Q: The target is a transcriptional regulator from Corynebacterium, with this sequence: MSRNHTREKFRKVRIDPGVIDQACTNLGLGDDKLGAKLRRSQTTIRQWRKGDTVPTASDLVRLQFLTGRPYSTMLICEDGGDDTDQVA

The starting binder is a nanobody, numbered sequentially along its chain: QVQLQESGGGLVQPGGSLRLSCAASGSISSINLMGWYRQTPGNQRELVATITSFGFTYYADSLKGRFTISRENAENTVYLQMNSLKPEDTAIYYCKYSRSWADPDDGAYWGQGTQVTVSS

A: Every structure and change in binding described here is a prediction, not a measurement.

Q: What does the mutation F56L, in the binder's CDR2, do?

A: It is predicted to bind more weakly than the starting design, which stays as the template. Leucine keeps the position hydrophobic but gives up the aromatic ring. Neither design can be placed reliably on the target, so contacts cannot explain the difference.

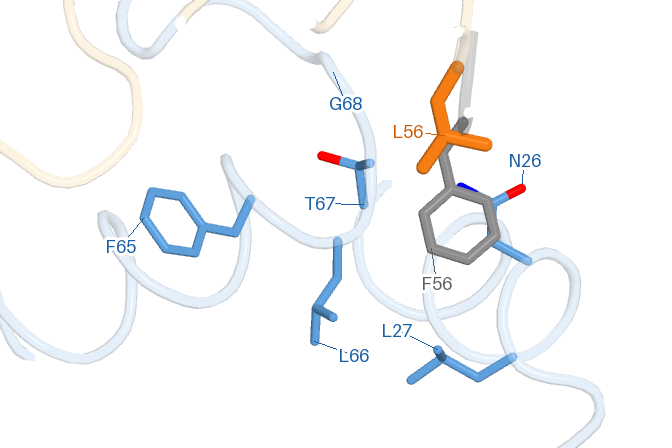
F56L, with the old side chain in gray, the new one in orange, and target residues including N26, L66 and T67 in blue. Only one of the repeated predictions is pictured each time, with dashes for its possible hydrogen bonds; the text counts only contacts that most of the models share.

Q: How about Y58W, in the same loop?

A: This design ranks higher and becomes the template. With tyrosine the binding mode is uncertain, whereas W58 settles against the target's G68, R69 and P70, a short loop between helices. The broad indole ring may offer a good surface for that loop, since proline often packs well against aromatic rings.

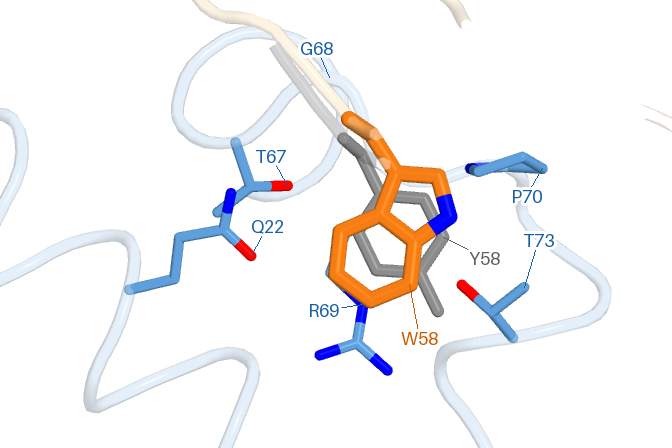
Y58W beside target residues G68, R69 and P70.

Q: What if that tryptophan becomes arginine, W58R?

A: Predicted binding is far worse, so W58 stays. The ring's packing against target G68, R69 and P70 gives way to a complex with no dependable arrangement. A flexible, charged side chain is probably a poor substitute for the ring, and it would bring a positive charge near the target's R69.

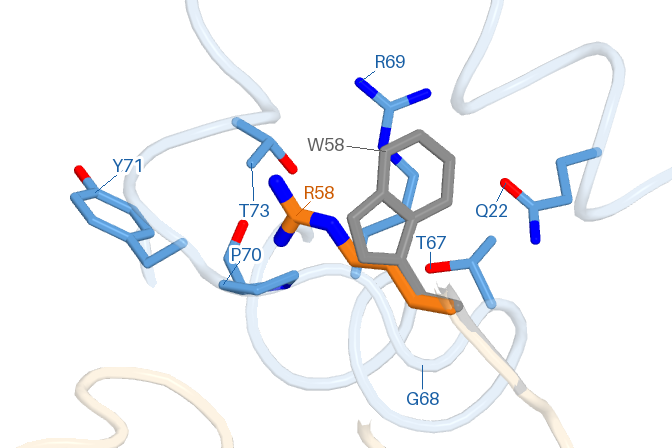
W58R laid onto the template's pose, with target residues G68, R69, P70 and T73.

Q: And T57D, next door?

A: That is expected to hurt, and the template keeps threonine. T57 only grazes the target's Q22 and T67, yet with aspartate the binder has no clear placement. Such light contacts explain little, though the added charge or a change in the shape of CDR2 could be responsible.

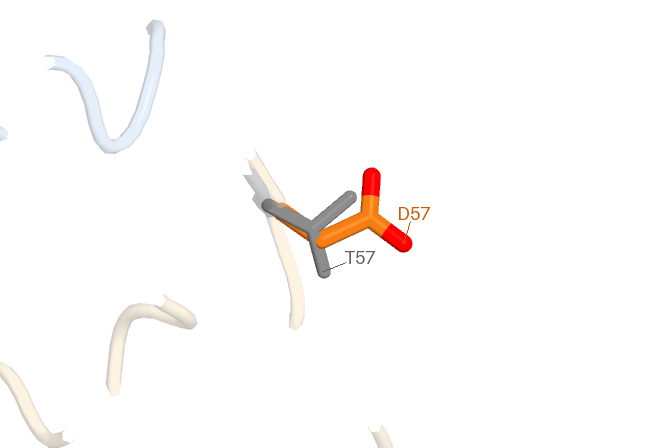
T57D, with no target residue close enough to be drawn.

Q: How does T52N, also in CDR2, fare?

A: It is predicted to bind more tightly and is carried forward alongside W58. T52 rests on the target's F65 and hydrogen-bonds to its backbone. N52 bonds to the backbones of both Q64 and F65 and packs against G68, which suggests that its amide suits the exposed backbone at the end of this target helix.

The surroundings shift too. Binder L33 gains contact with target G68 and P70, and binder T50 with P70, while binder F56 loses target L27 and binder W58 loses G68. Some of the benefit may come from this reseating.

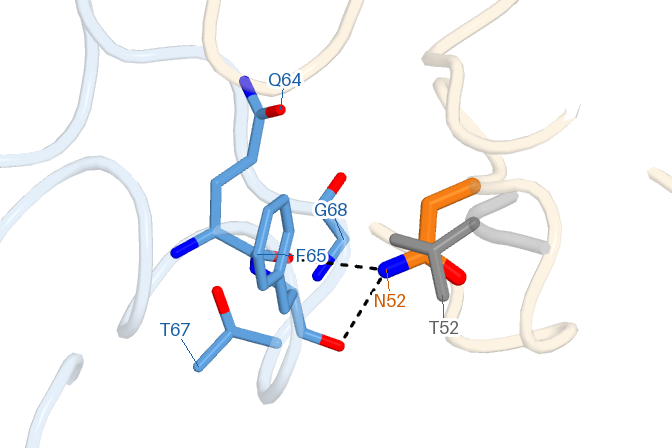
T52N with target residues Q64, F65, T67 and G68.

Q: What happens with an acidic residue at position 58, W58D?

A: The design ranks far lower and is dropped. In the current template, W58 lies against the target's Q22, R69, P70 and T73, but with aspartate no convincing complex emerges. A negative charge might seem a match for R69, yet both charges now fare badly here, which points to the lost ring as the likelier cause.

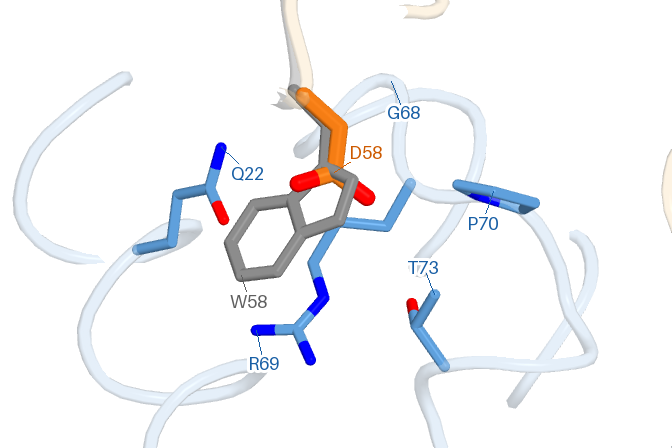
W58D superimposed on the template's pose, near target residues Q22, R69, P70 and T73.

Q: What about F54R, in the middle of CDR2?

A: This mutation is expected to help, and it joins the template. Arginine packs against the target's F65, as phenylalanine does, while binder I31 loses its contact with that residue. The contacts do not account for the gain, but they show that position 54 can reach F65 without an aromatic ring.

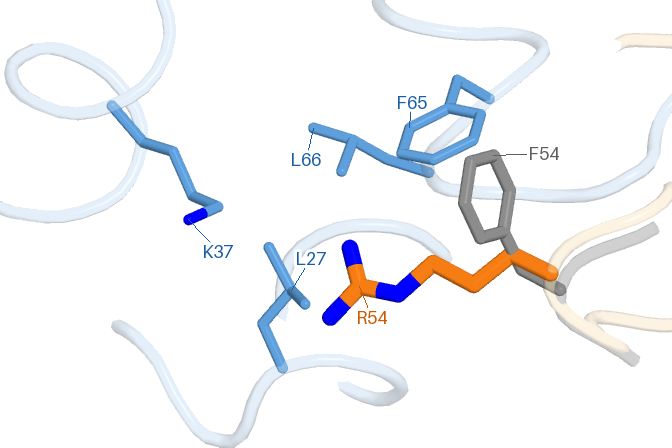
F54R with target residues L27, K37, F65 and L66.

Q: Over in CDR1, what does L33T do?

A: It is predicted to bind far more weakly, so leucine remains. L33 spans the target's Q64, G68 and P70, and with threonine the binder's position becomes uncertain. The shorter, more polar side chain probably cannot fill the same space against the helix end and loop.

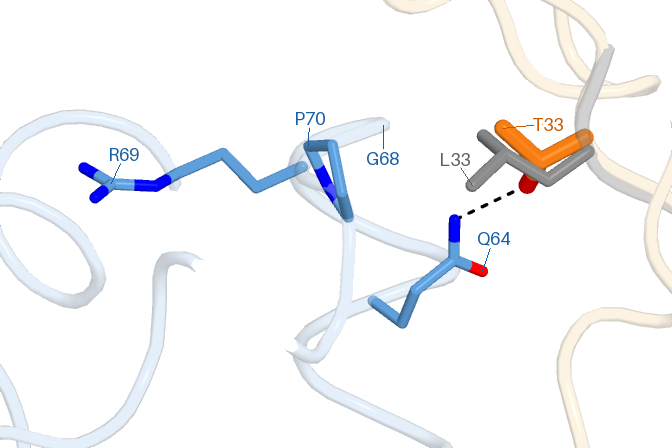
L33T beside target residues Q64, G68, R69 and P70.

Q: Back at position 52, how does N52W compare?

A: It ranks far below the template, which keeps N52. Asparagine hydrogen-bonds to the backbone of target Q64 and F65 and sits against G68, whereas the tryptophan design finds no reliable fit. The indole is likely too bulky for this spot, and it cannot reproduce the amide's bonding pattern.

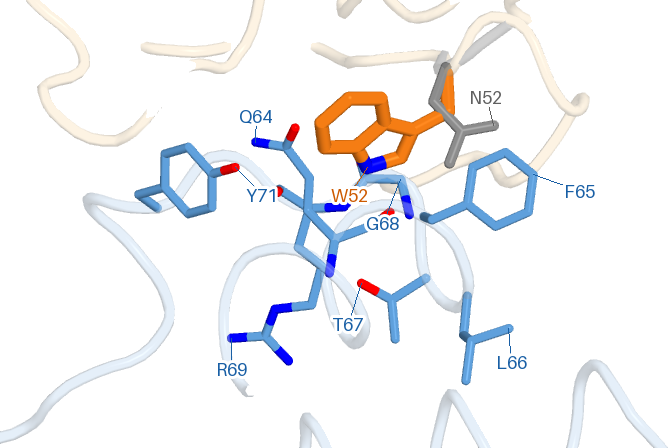
N52W laid onto the template's pose, among target residues including Q64, F65, G68 and Y71.

Q: And N52Q, which retains the amide?

A: That is also predicted to bind far worse and is set aside. In place of asparagine's bonds to the target's Q64 and F65, there is no well-defined interface. Glutamine is longer by just one methylene, so the site appears to need the amide at a particular distance from the binder's backbone.

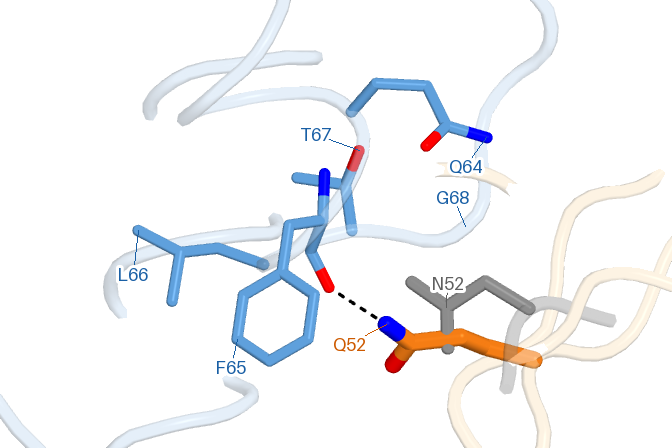
N52Q with target residues Q64, F65 and G68.

Q: What does W58Y, restoring the original tyrosine, do?

A: It is predicted to bind better, giving a template that carries only T52N/F54R. Both rings lie against the target's R69 and P70, but tryptophan also touches Q22, while tyrosine touches T73.

This reverses the earlier preference, so neither ring is inherently superior. Positions 52 and 54 have changed in between, and the smaller ring may suit the way the binder now sits. A choice made in one background can be worth retesting in another.

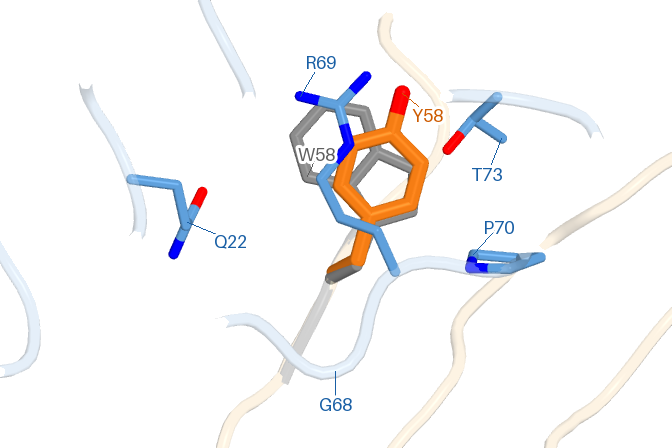
W58Y beside target residues Q22, R69, P70 and T73.

Q: How does arginine do at position 56, as F56R?

A: It is expected to hurt a great deal, and F56 is kept. Both side chains contact the target's N26, L66 and T67, although binder L33 loses its contact with target Q64. Having the same neighbors need not mean fitting them equally well: a charged group is plausibly a poorer partner than a phenyl ring for the hydrophobic L66.

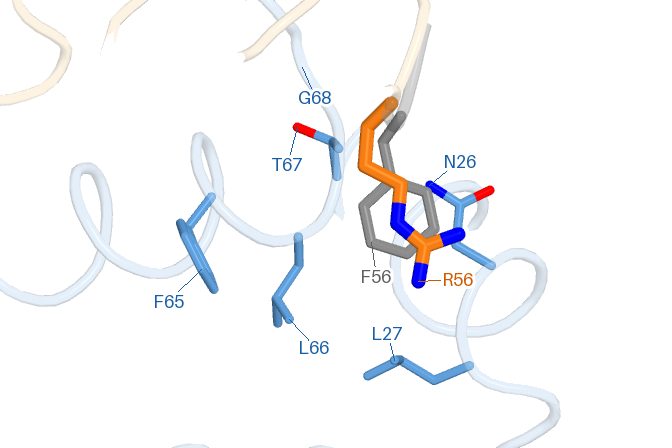
F56R with target residues N26, L66 and T67.

Q: What about L33V, which keeps that position hydrophobic?

A: Predicted binding is much weaker, and the template is unchanged. Valine still reaches the target's Q64 but loses leucine's contacts with G68 and P70. Since valine and threonine are similar in size and both fare badly, leucine's reach seems to matter, beyond simply being nonpolar.

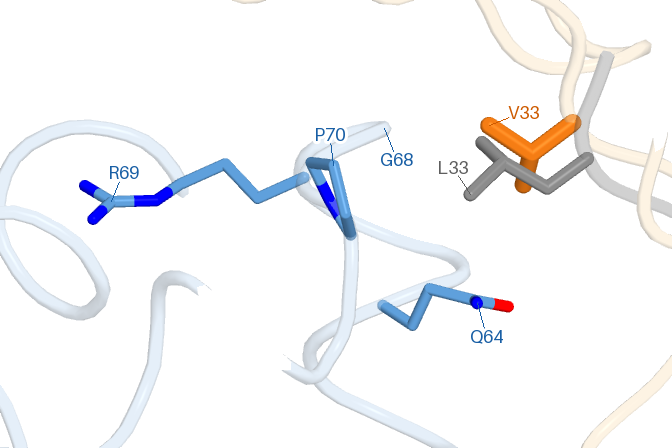
L33V near target residues Q64, G68 and P70.

Q: In CDR3, what is the effect of G107A?

A: The design ranks about the same, and the template keeps glycine. Neither residue makes a lasting contact with the target, so the added methyl group presumably has little to gain or disturb.

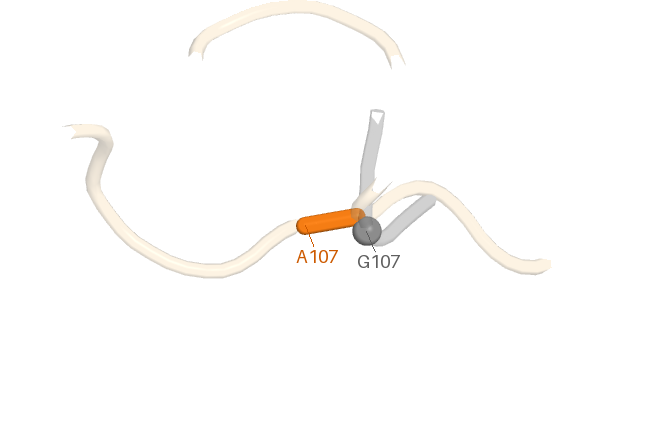
G107A, with no target residue near enough to appear.

Q: And Y58R, on the present template?

A: It is predicted to bind far worse, so tyrosine stays. Y58 covers the target's R69, P70 and T73, while the arginine design has no trustworthy orientation. Arginine has now replaced both tryptophan and tyrosine at heavy cost, which strengthens the case that this patch favors an aromatic ring.

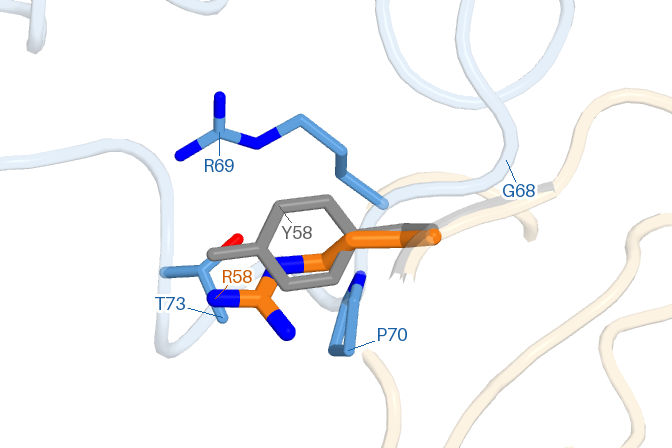
Y58R overlaid on the template's pose, with target residues G68, R69, P70 and T73.

Q: What does a small polar residue do at position 56, as in F56N?

A: That design ranks far lower and is not kept. Asparagine forms hydrogen bonds to the backbone of target F65 and L66 and still touches L66 and T67, but it loses phenylalanine's contact with target N26. The new bonds apparently do not repay the loss of the ring, perhaps because a polar group must shed water to make them. Leucine, arginine and asparagine all trail phenylalanine here.

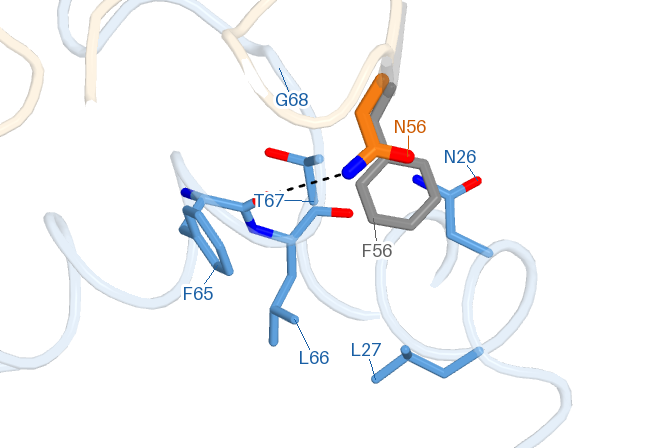
F56N with target residues N26, F65, L66 and T67.

Q: How does R54P turn out?

A: Predicted binding is about unchanged, and R54 remains in the template. Proline rests against the target's F65 as arginine does, though binder L33 loses contact with target Q64. Because such different side chains do equally well, the earlier gain from F54R is unlikely to depend on positive charge alone.

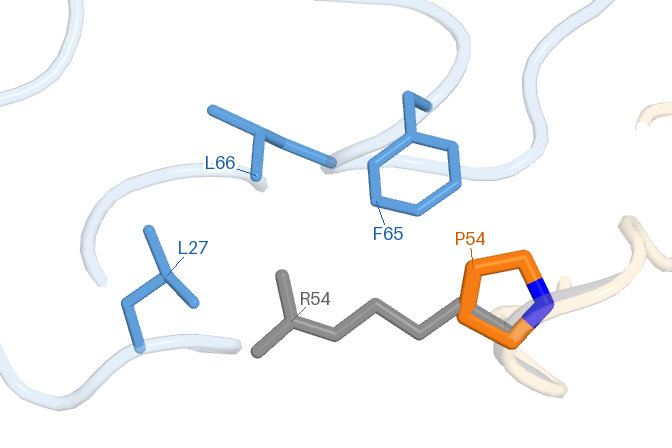
R54P beside target residues L27, F65 and L66.

Q: And proline at position 58, Y58P?

A: It is expected to hurt badly, so Y58 is retained. Tyrosine's packing against target R69, P70 and T73 is replaced by an unresolved binding mode. Proline's small ring probably cannot cover that surface, and it may also distort the binder's backbone.

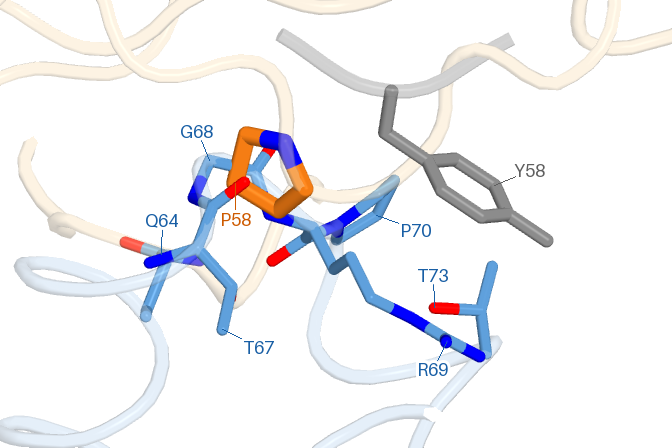
Y58P laid onto the template's pose, with target residues including R69, P70 and T73.

Q: Which design is best overall?

A: The one carrying T52N/F54R, which is predicted to bind far better than the start, with moderate confidence in its modelled interface. Its sequence is: QVQLQESGGGLVQPGGSLRLSCAASGSISSINLMGWYRQTPGNQRELVATINSRGFTYYADSLKGRFTISRENAENTVYLQMNSLKPEDTAIYYCKYSRSWADPDDGAYWGQGTQVTVSS

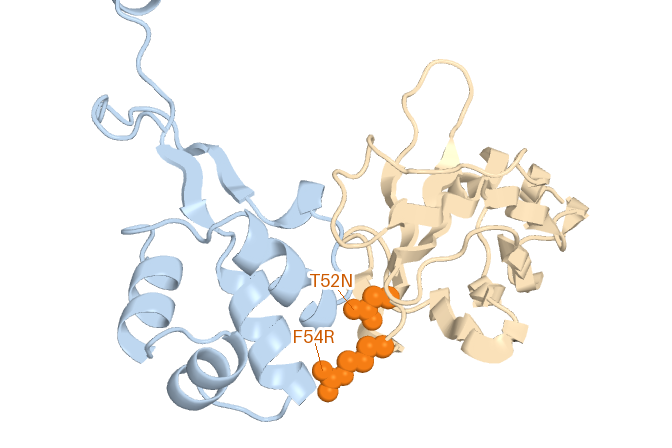
The whole final complex, with the target in pale blue, the binder in pale orange and the side chains changed by T52N/F54R as orange spheres.

Q: What does this target want from a binder?

A: The predictions favor a binder that fits closely around the target's helix end and loop, from Q64 to P70, mainly using CDR2. At binder position 52 they favor asparagine, which bonds to the backbone of target Q64 and F65. They favor phenylalanine at 56, against target N26, L66 and T67, and an aromatic ring at 58, over target R69 and P70, with tyrosine preferred once T52N/F54R is present. In CDR1, leucine at 33 has the length to span target Q64, G68 and P70.

Other binder residues support the modelled interface, though no mutation tests them. L47 and T50 touch target P70, and T50 also bonds to the backbone of G68. S100 and W101 use their backbones to hydrogen-bond to target Y71, and W101 lies against target V61.

There is some freedom at binder position 54, where arginine outranks phenylalanine and proline does about as well as arginine, and at 107, which accepts alanine. The predictions argue against shortening L33, enlarging N52, placing aspartate at 57 or giving up the ring at 56 or 58, even when the replacement offers new hydrogen bonds or a seemingly complementary charge.